Designing a nanobody against a bacterial multi-ubiquitin domain-containing protein

This site posed a mixed chemical problem. Aromatic and aliphatic side chains, which give up water readily, lay beside charged groups and strand backbone, which need hydrogen-bonding partners if buried. A binder had to accommodate both, across helical and strand surfaces of a bacterial multi-ubiquitin domain-containing protein, represented here by what may be a single domain. All the structures were modeled, so every effect on binding below is a prediction rather than a measurement.

Target sequence: MNVEAKQSDHGAAVAELAGQKFFINIEGQEYLWNKPTITVQEIRQLGNLPTDMPVVCEDVEGRERTLAEDEIVTIKPGHRHGRAPKYKRG

Starting nanobody: QVQLQESGGGLVQAGGSLRLSCAASGRTDSLDAMGWFRQAPGKEREFVAAVSWSSGSTYYADSVKGRFTISRDNAKNTVFLQMNSLKPEDTAVYYCAGLARPKGFPGSVKIMYWGKGTQVTVSS

The predicted pose of the binder on its target:
Amino acid sequence: MNVEAKQSDHGAAVAELAGQKFFINIEGQEYLWNKPTITVQEIRQLGNLPTDMPVVCEDVEGRERTLAEDEIVTIKPGHRHGRAPKYKRG
Amino acid sequence: QVQLQESGGGLVQAGGSLRLSCAASGRTDSLDAMGWFRQAPGKEREFVAAVSWSSGSTYYADSVKGRFTISRDNAKNTVFLQMNSLKPEDTAVYYCAGLARPKGFPGSVKIMYWGKGTQVTVSS
Repeated sequence: MNVEAKQSDHGAAVAELAGQKFFINIEGQEYLWNKPTITVQEIRQLGNLPTDMPVVCEDVEGRERTLAEDEIVTIKPGHRHGRAPKYKRG
Repeated sequence: QVQLQESGGGLVQAGGSLRLSCAASGRTDSLDAMGWFRQAPGKEREFVAAVSWSSGSTYYADSVKGRFTISRDNAKNTVFLQMNSLKPEDTAVYYCAGLARPKGFPGSVKIMYWGKGTQVTVSS
């Protein structure tokens, strides 16, 4: 492929936009997703998260939950996802 | 950095029309498409329409097909949303968005930039 590969835009990729009804927040960035569910591995790939840290979900009240590695996550409004913060006293 | 500025919102009676504009400024070469989303009070933000830069193809949510038309100014980084046959259900803040496809991930679209939003109110 030549220099024109930098365009990265294809009709097929944009065509999926009409089916992209779900917003998922991963470390402050918003993505459109075409299904009501997403796996933890997909969250890592989409957000470019490290494979050696757990993925967490934070609900609208700020409560964090560590997601199981084989979990299929239901996308919910206002929930945020990301790598587990490193919590230590002090 | 890209800045998006919407205009054209307002109050209109049901059955009426409005035309929204979104001007993009800055470095737009990172965008693959531009589009419109909307958010009614107490509801989730939802996709409305988009136009691809490379193909010119247009895409619409089912709720607006046949009533809304998205277009692009060929000479400028401006997109328009012509909204006809407006219904009270179309009442929302409308946001322009700059969109990109995440490299190597065909199942998603990243929202790179949001506009500030413009209010559209459709009275009964």

Numbering is sequential along each chain and follows no antibody scheme. In the starting model, the binder's CDR3 loop made backbone hydrogen bonds with target Glu30 and Leu32. Its framework covered target Phe23, and CDR2 met the helix around target Val14. Each variant made one replacement in the incumbent, meaning the best design up to that point.

The first variant changed aspartate 32 to isoleucine in CDR1, where the aspartate had no consistent target contact. This was predicted to be neutral. The isoleucine reached target Ala13 and the pose shifted, with binder Val109 gaining target Tyr31 and Leu46 while binder Phe105 lost target Trp33 and Glu42. Gains and losses may have canceled.

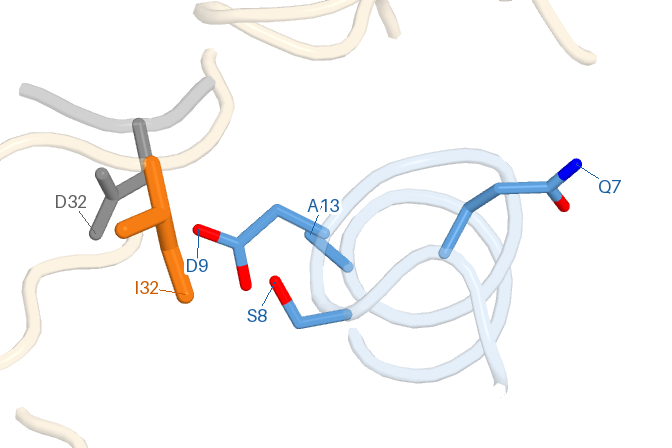
Aspartate 32 to isoleucine near target Asp9 and Ala13, with the old side chain gray, the new one orange and target residues blue. In every panel, a dashed line is a polar contact in that particular model; only those that persist from model to model count as bonds in the text.

In CDR2, serine 54 to alanine removed a hydroxyl from a residue with no regular target partner. The prediction was essentially unchanged. Alanine found no partner either, suggesting that the hydroxyl had contributed little.

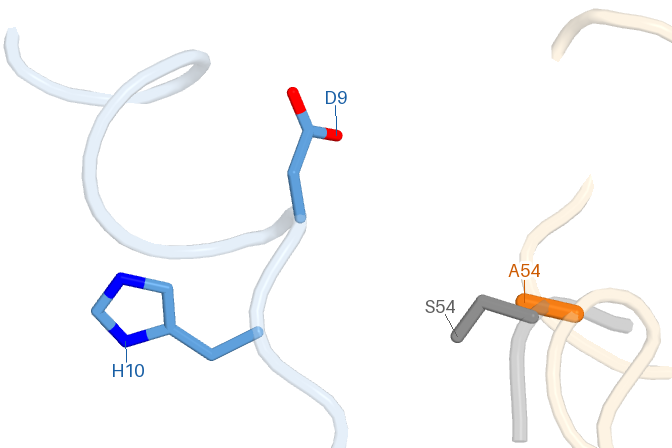
Serine 54 to alanine, with target Asp9 and His10.

Arginine 101 to histidine altered a CDR3 residue that rested against target Ala13. The variant came out level in the prediction. Histidine kept that contact, so arginine's length and full positive charge seemed dispensable in this pose.

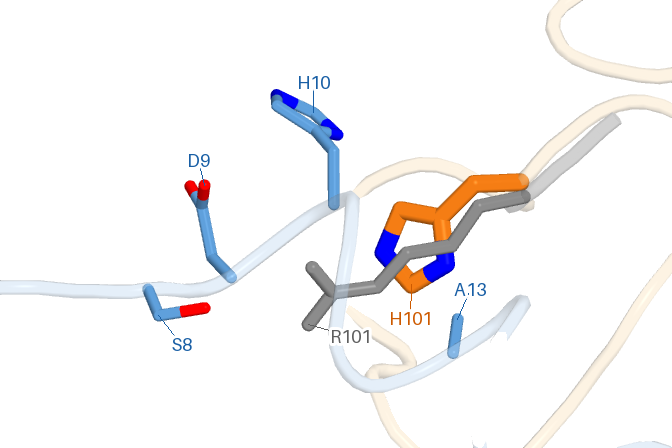
Arginine 101 to histidine, with target His10 and Ala13.

Leucine 99 to valine shortened a CDR3 side chain that had no stable contact with the target. By the model, this variant was less likely to bind. No reliable pose emerged, and the contacts did not explain the loss. Leucine may have supported the loop's shape from within the nanobody.

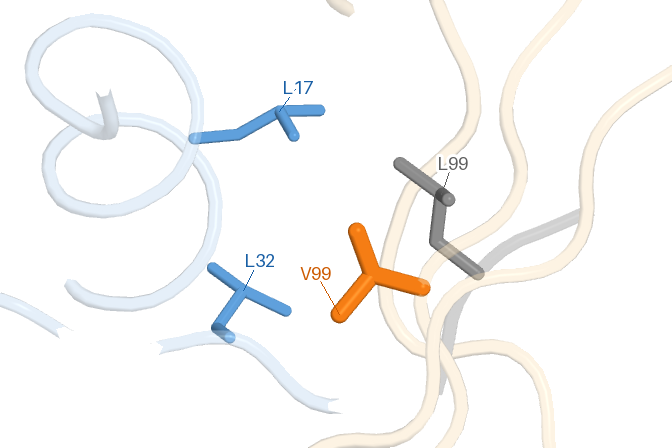
Leucine 99 to valine, with target Leu17 and Leu32.

Isoleucine 111 to threonine came next. This CDR3 isoleucine lay against target Phe23, Glu30 and Leu32, and its backbone hydrogen-bonded to that of Glu30. The predicted loss was large, and the model could not place the binder confidently. Threonine retains isoleucine's branching but is smaller and polar, so it probably suited the hydrophobic surface of target Phe23 and Leu32 poorly.

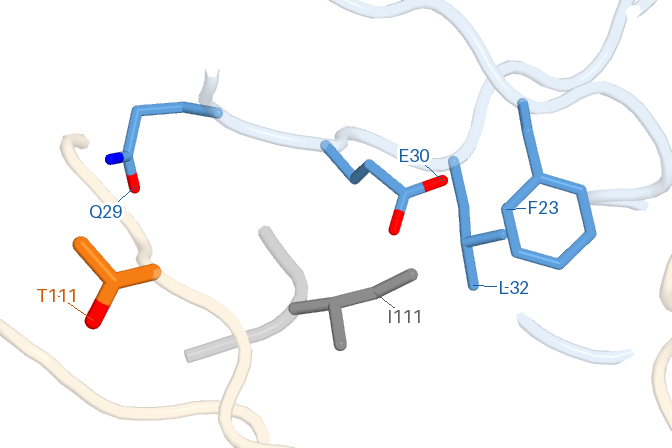
Isoleucine 111 to threonine, laid onto the earlier pose, with target Phe23, Glu30 and Leu32.

Leucine 99 to threonine revisited the CDR3 leucine that lacked a steady target partner. It was predicted to be deleterious, again without a dependable pose. Valine and threonine differ in polarity, but both are shorter than leucine and branch next to the backbone, so shape was the likelier common cause.

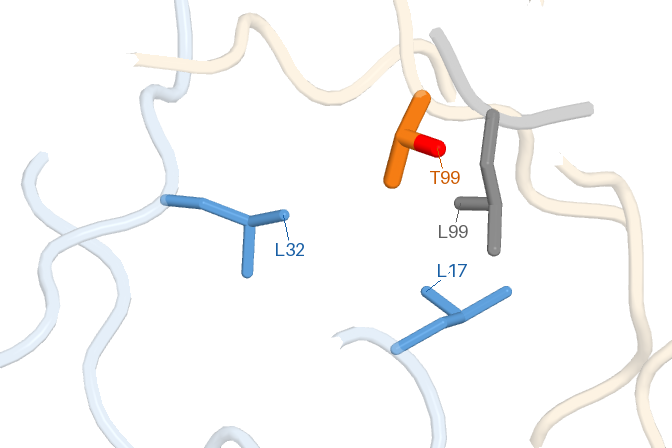
Leucine 99 to threonine, with target Leu17 and Leu32.

Serine 54 to asparagine put an amide where the serine had made no lasting contact. The predicted effect was neutral. Asparagine just grazed target His10, while the backbone hydrogen bond from binder Gly107 to target Gln20 disappeared. Apparently neither change mattered much on balance.

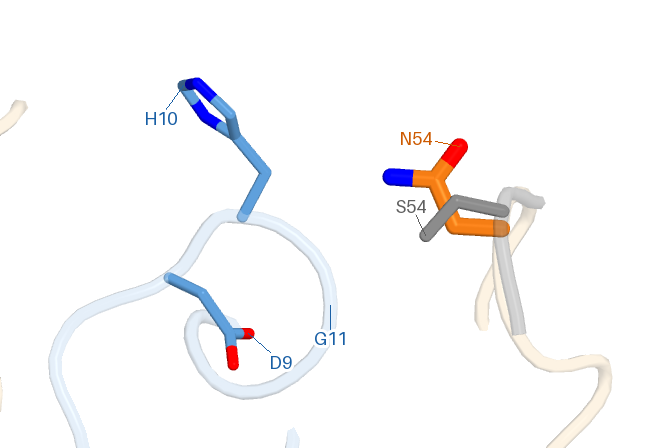
Serine 54 to asparagine, with target Asp9, His10 and Gly11.

Serine 54 to arginine gave the same unengaged position a long, charged side chain. It too finished even with the incumbent in the prediction. Arginine made no consistent contact, and binder Gly107 again lost its bond to target Gln20. Such tolerance suggested a position exposed to solvent. The starting design remained the incumbent.

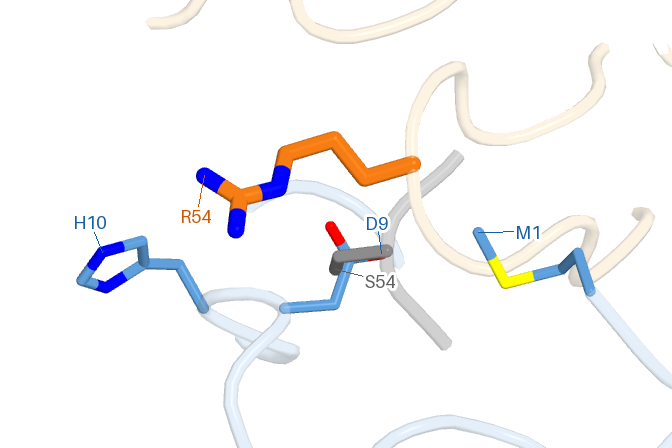
Serine 54 to arginine, with target Met1, Asp9 and His10.

Aspartate 32 to tyrosine placed an aromatic ring at the CDR1 position where aspartate had lacked a steady partner. This came out ahead in the prediction, and Tyr32 was carried forward. The tyrosine lay against target Ala13 and Val14. The pose shifted, separating binder Phe105 from target Glu42 and binder Ser108 from target Trp33. Covering the helix's small nonpolar side chains may have outweighed those losses.

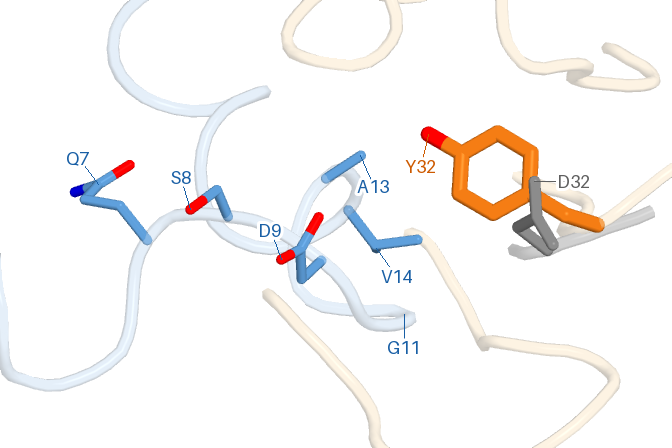
Aspartate 32 to tyrosine, with target Ala13 and Val14.

Phenylalanine 105 to serine removed a CDR3 ring that contacted target Trp33, Gln45 and Leu46. The variant fell far behind in the prediction and had no trustworthy pose. A small hydroxyl side chain presumably could not replace the broad nonpolar face that had covered the target's tryptophan and leucine.

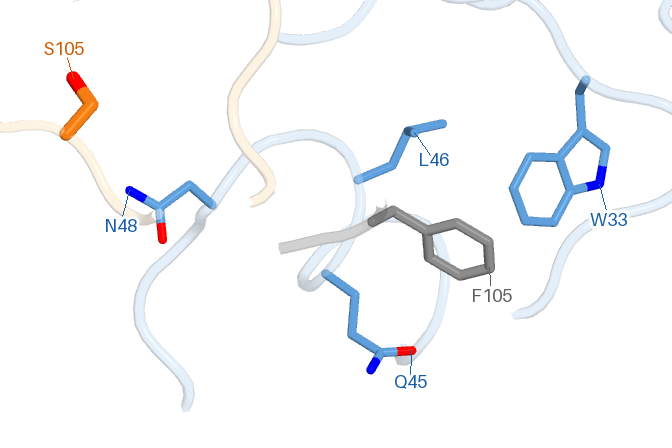
Phenylalanine 105 to serine, laid onto the earlier pose, with target Trp33, Gln45 and Leu46.

Serine 52 to tyrosine enlarged a CDR2 residue that touched target Val14. It was predicted to be strongly deleterious. In a shifted pose, the tyrosine contacted target Ala13 and Leu17 and hydrogen-bonded to target Glu16 and the Ala13 backbone. However, binder Tyr32 lost target Ala13 and Val14, and binder Tyr59 lost target Ala15. The ring seemed to have won its contacts by displacing its neighbors from the helix.

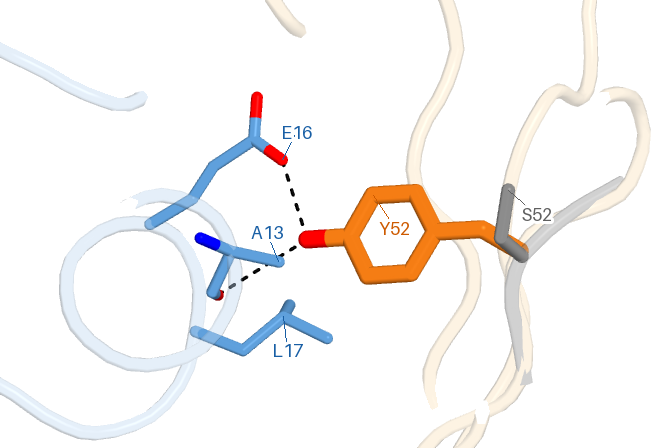
Serine 52 to tyrosine, with the old binder laid onto the new pose and target Ala13, Glu16 and Leu17.

Lysine 110 to leucine changed a CDR3 residue lying along target Gln29 and Tyr31. By the model, binding became much less likely, and no convincing pose was found. Lysine can rest its flexible hydrocarbon stem against a ring while keeping its charge in water, which the shorter, branched leucine may have been unable to imitate.

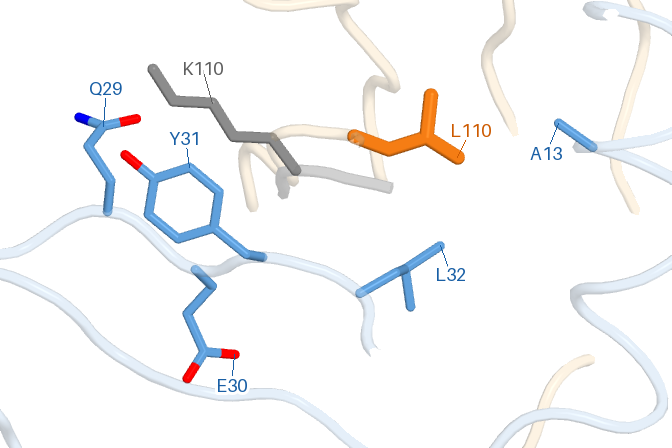
Lysine 110 to leucine, with target Gln29, Glu30 and Tyr31.

Tyrosine 32 to leucine replaced the binder ring that covered target Ala13 and Val14. The result was a predicted loss. Leucine only brushed target Ala13. As the pose shifted, other binder residues gained helix contacts, but framework Phe37 and Arg45 both left target Phe23, and Phe37 also left target Leu32. Giving up that hydrophobic patch may have been the greater cost.

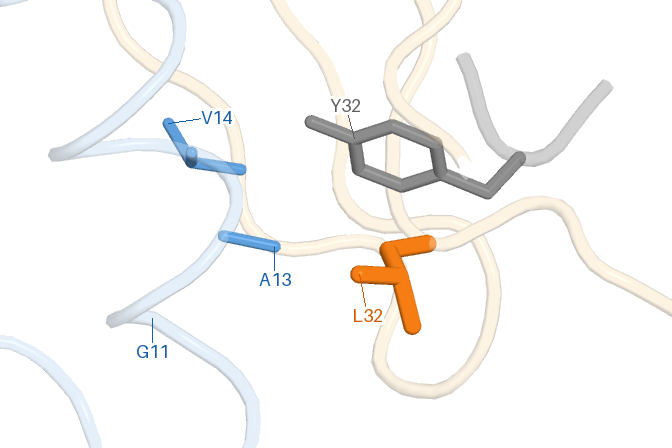
Tyrosine 32 to leucine, with target Gly11, Ala13 and Val14.

Tyrosine 59 to histidine put a smaller ring at a CDR2 position touching target Val14 and Ala15. This was predicted to be beneficial, and His59 joined Tyr32 in the incumbent. Histidine kept target Val14 and exchanged Ala15 for Leu17 and Ala18. The compact ring may have fitted more comfortably along the helix.

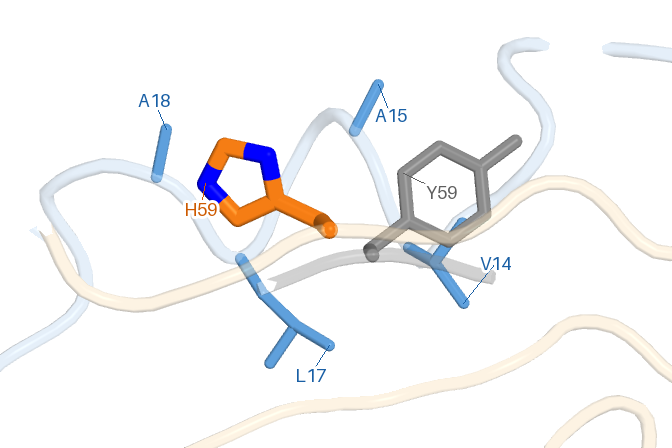
Tyrosine 59 to histidine, with target Val14, Ala15, Leu17 and Ala18.

Serine 52 to arginine lengthened the binder residue beside target Val14. It came out behind in the prediction. Arginine retained that contact and binder Val109 gained target Ala13, so the contacts alone offered no explanation. Taken with the tyrosine result, it suggested limited room at position 52.

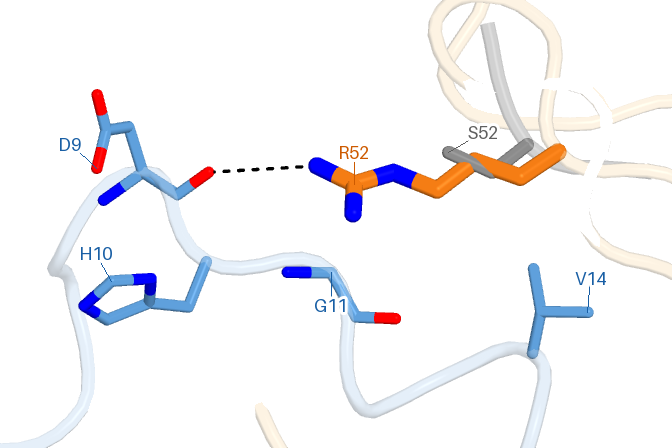
Serine 52 to arginine, with target Asp9, His10 and Val14.

Tyrosine 32 to glutamine exchanged the binder's ring, which by then contacted only target Ala13, for a flexible amide. This brought a predicted gain, and the variant became the incumbent. Glutamine met target His10 and the pose shifted. Binder Ala33 gained target Val14 as binder His59 lost it, and binder Phe47 moved from target Leu17 to Ala18 and Gly19. The benefit may have come from reseating the helix as much as from the amide itself.

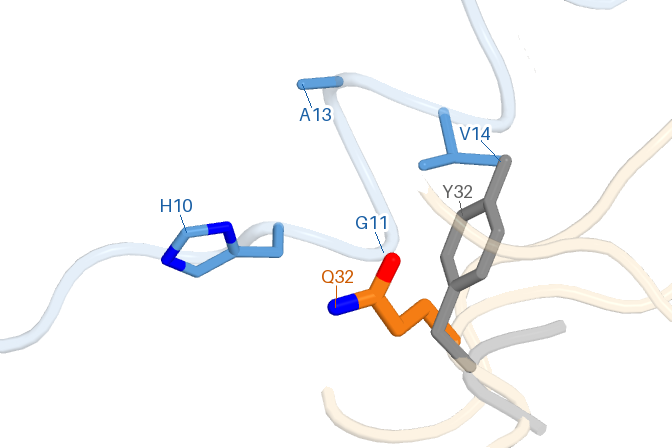
Tyrosine 32 to glutamine, with target His10, Ala13 and Val14.

Glutamine 32 to tryptophan introduced a large ring where the binder's glutamine touched target His10. A large predicted loss followed. Tryptophan spread over target Ala13, Val14 and Leu17, and the pose moved again. Binder Phe47 and His59 regained helix contacts, but binder Ala33 lost target Val14, Phe47 lost target Gly19, and binder Ala50 lost target Ala15. The indole probably disrupted the arrangement that glutamine had allowed.

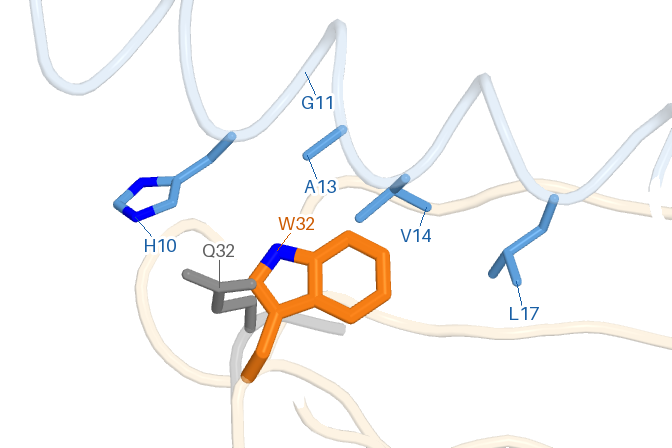
Glutamine 32 to tryptophan, with target His10, Ala13, Val14 and Leu17.

The best design overall therefore carried two replacements, aspartate 32 to glutamine (by way of tyrosine) and tyrosine 59 to histidine. It came out far ahead of the start in the prediction, with a confidently modeled interface.

Final nanobody: QVQLQESGGGLVQAGGSLRLSCAASGRTDSLQAMGWFRQAPGKEREFVAAVSWSSGSTHYADSVKGRFTISRDNAKNTVFLQMNSLKPEDTAVYYCAGLARPKGFPGSVKIMYWGKGTQVTVSS

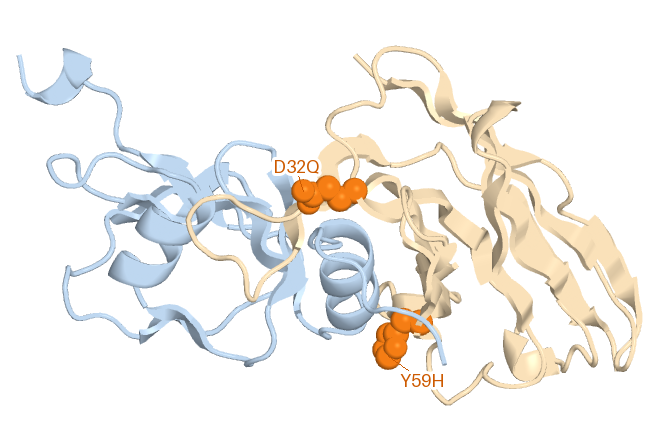
The final complex, with the target pale blue, the binder pale orange and side chains that differ from the start as orange spheres.

The predictions favored preserving the CDR3 contacts: aromatic Phe105 over target Trp33 and Leu46, hydrophobic Ile111 against target Phe23 and Leu32, and long, flexible Lys110 along target Gln29 and Tyr31. The single replacement tried at each gave a large predicted loss. Binder Leu99, which touched target Val14 in the final model, was preferred to shorter branched residues. Binder Val109 and Ile111 paired with the target's backbone, and framework Phe37, Arg45 and Trp114 covered target Phe23, although Val109 and these framework positions were never varied.

Along the target's helix, the predictions favored fit over bulk. Binder position 52 did best with serine, which in the final model hydrogen-bonded to target Asp9 and the Ala12 backbone. Position 59 preferred histidine, which ended up beside target Ala15 and Glu16. Position 32 did best with glutamine against target His10, but every replacement there moved the pose, and no simple rule of size or polarity covered them all. Position 54 was permissive, and position 101 accepted histidine in the starting pose. The changes to avoid, by the model, were small polar residues at the hydrophobic CDR3 contacts, leucine at 110, large side chains at 52 and tryptophan at 32.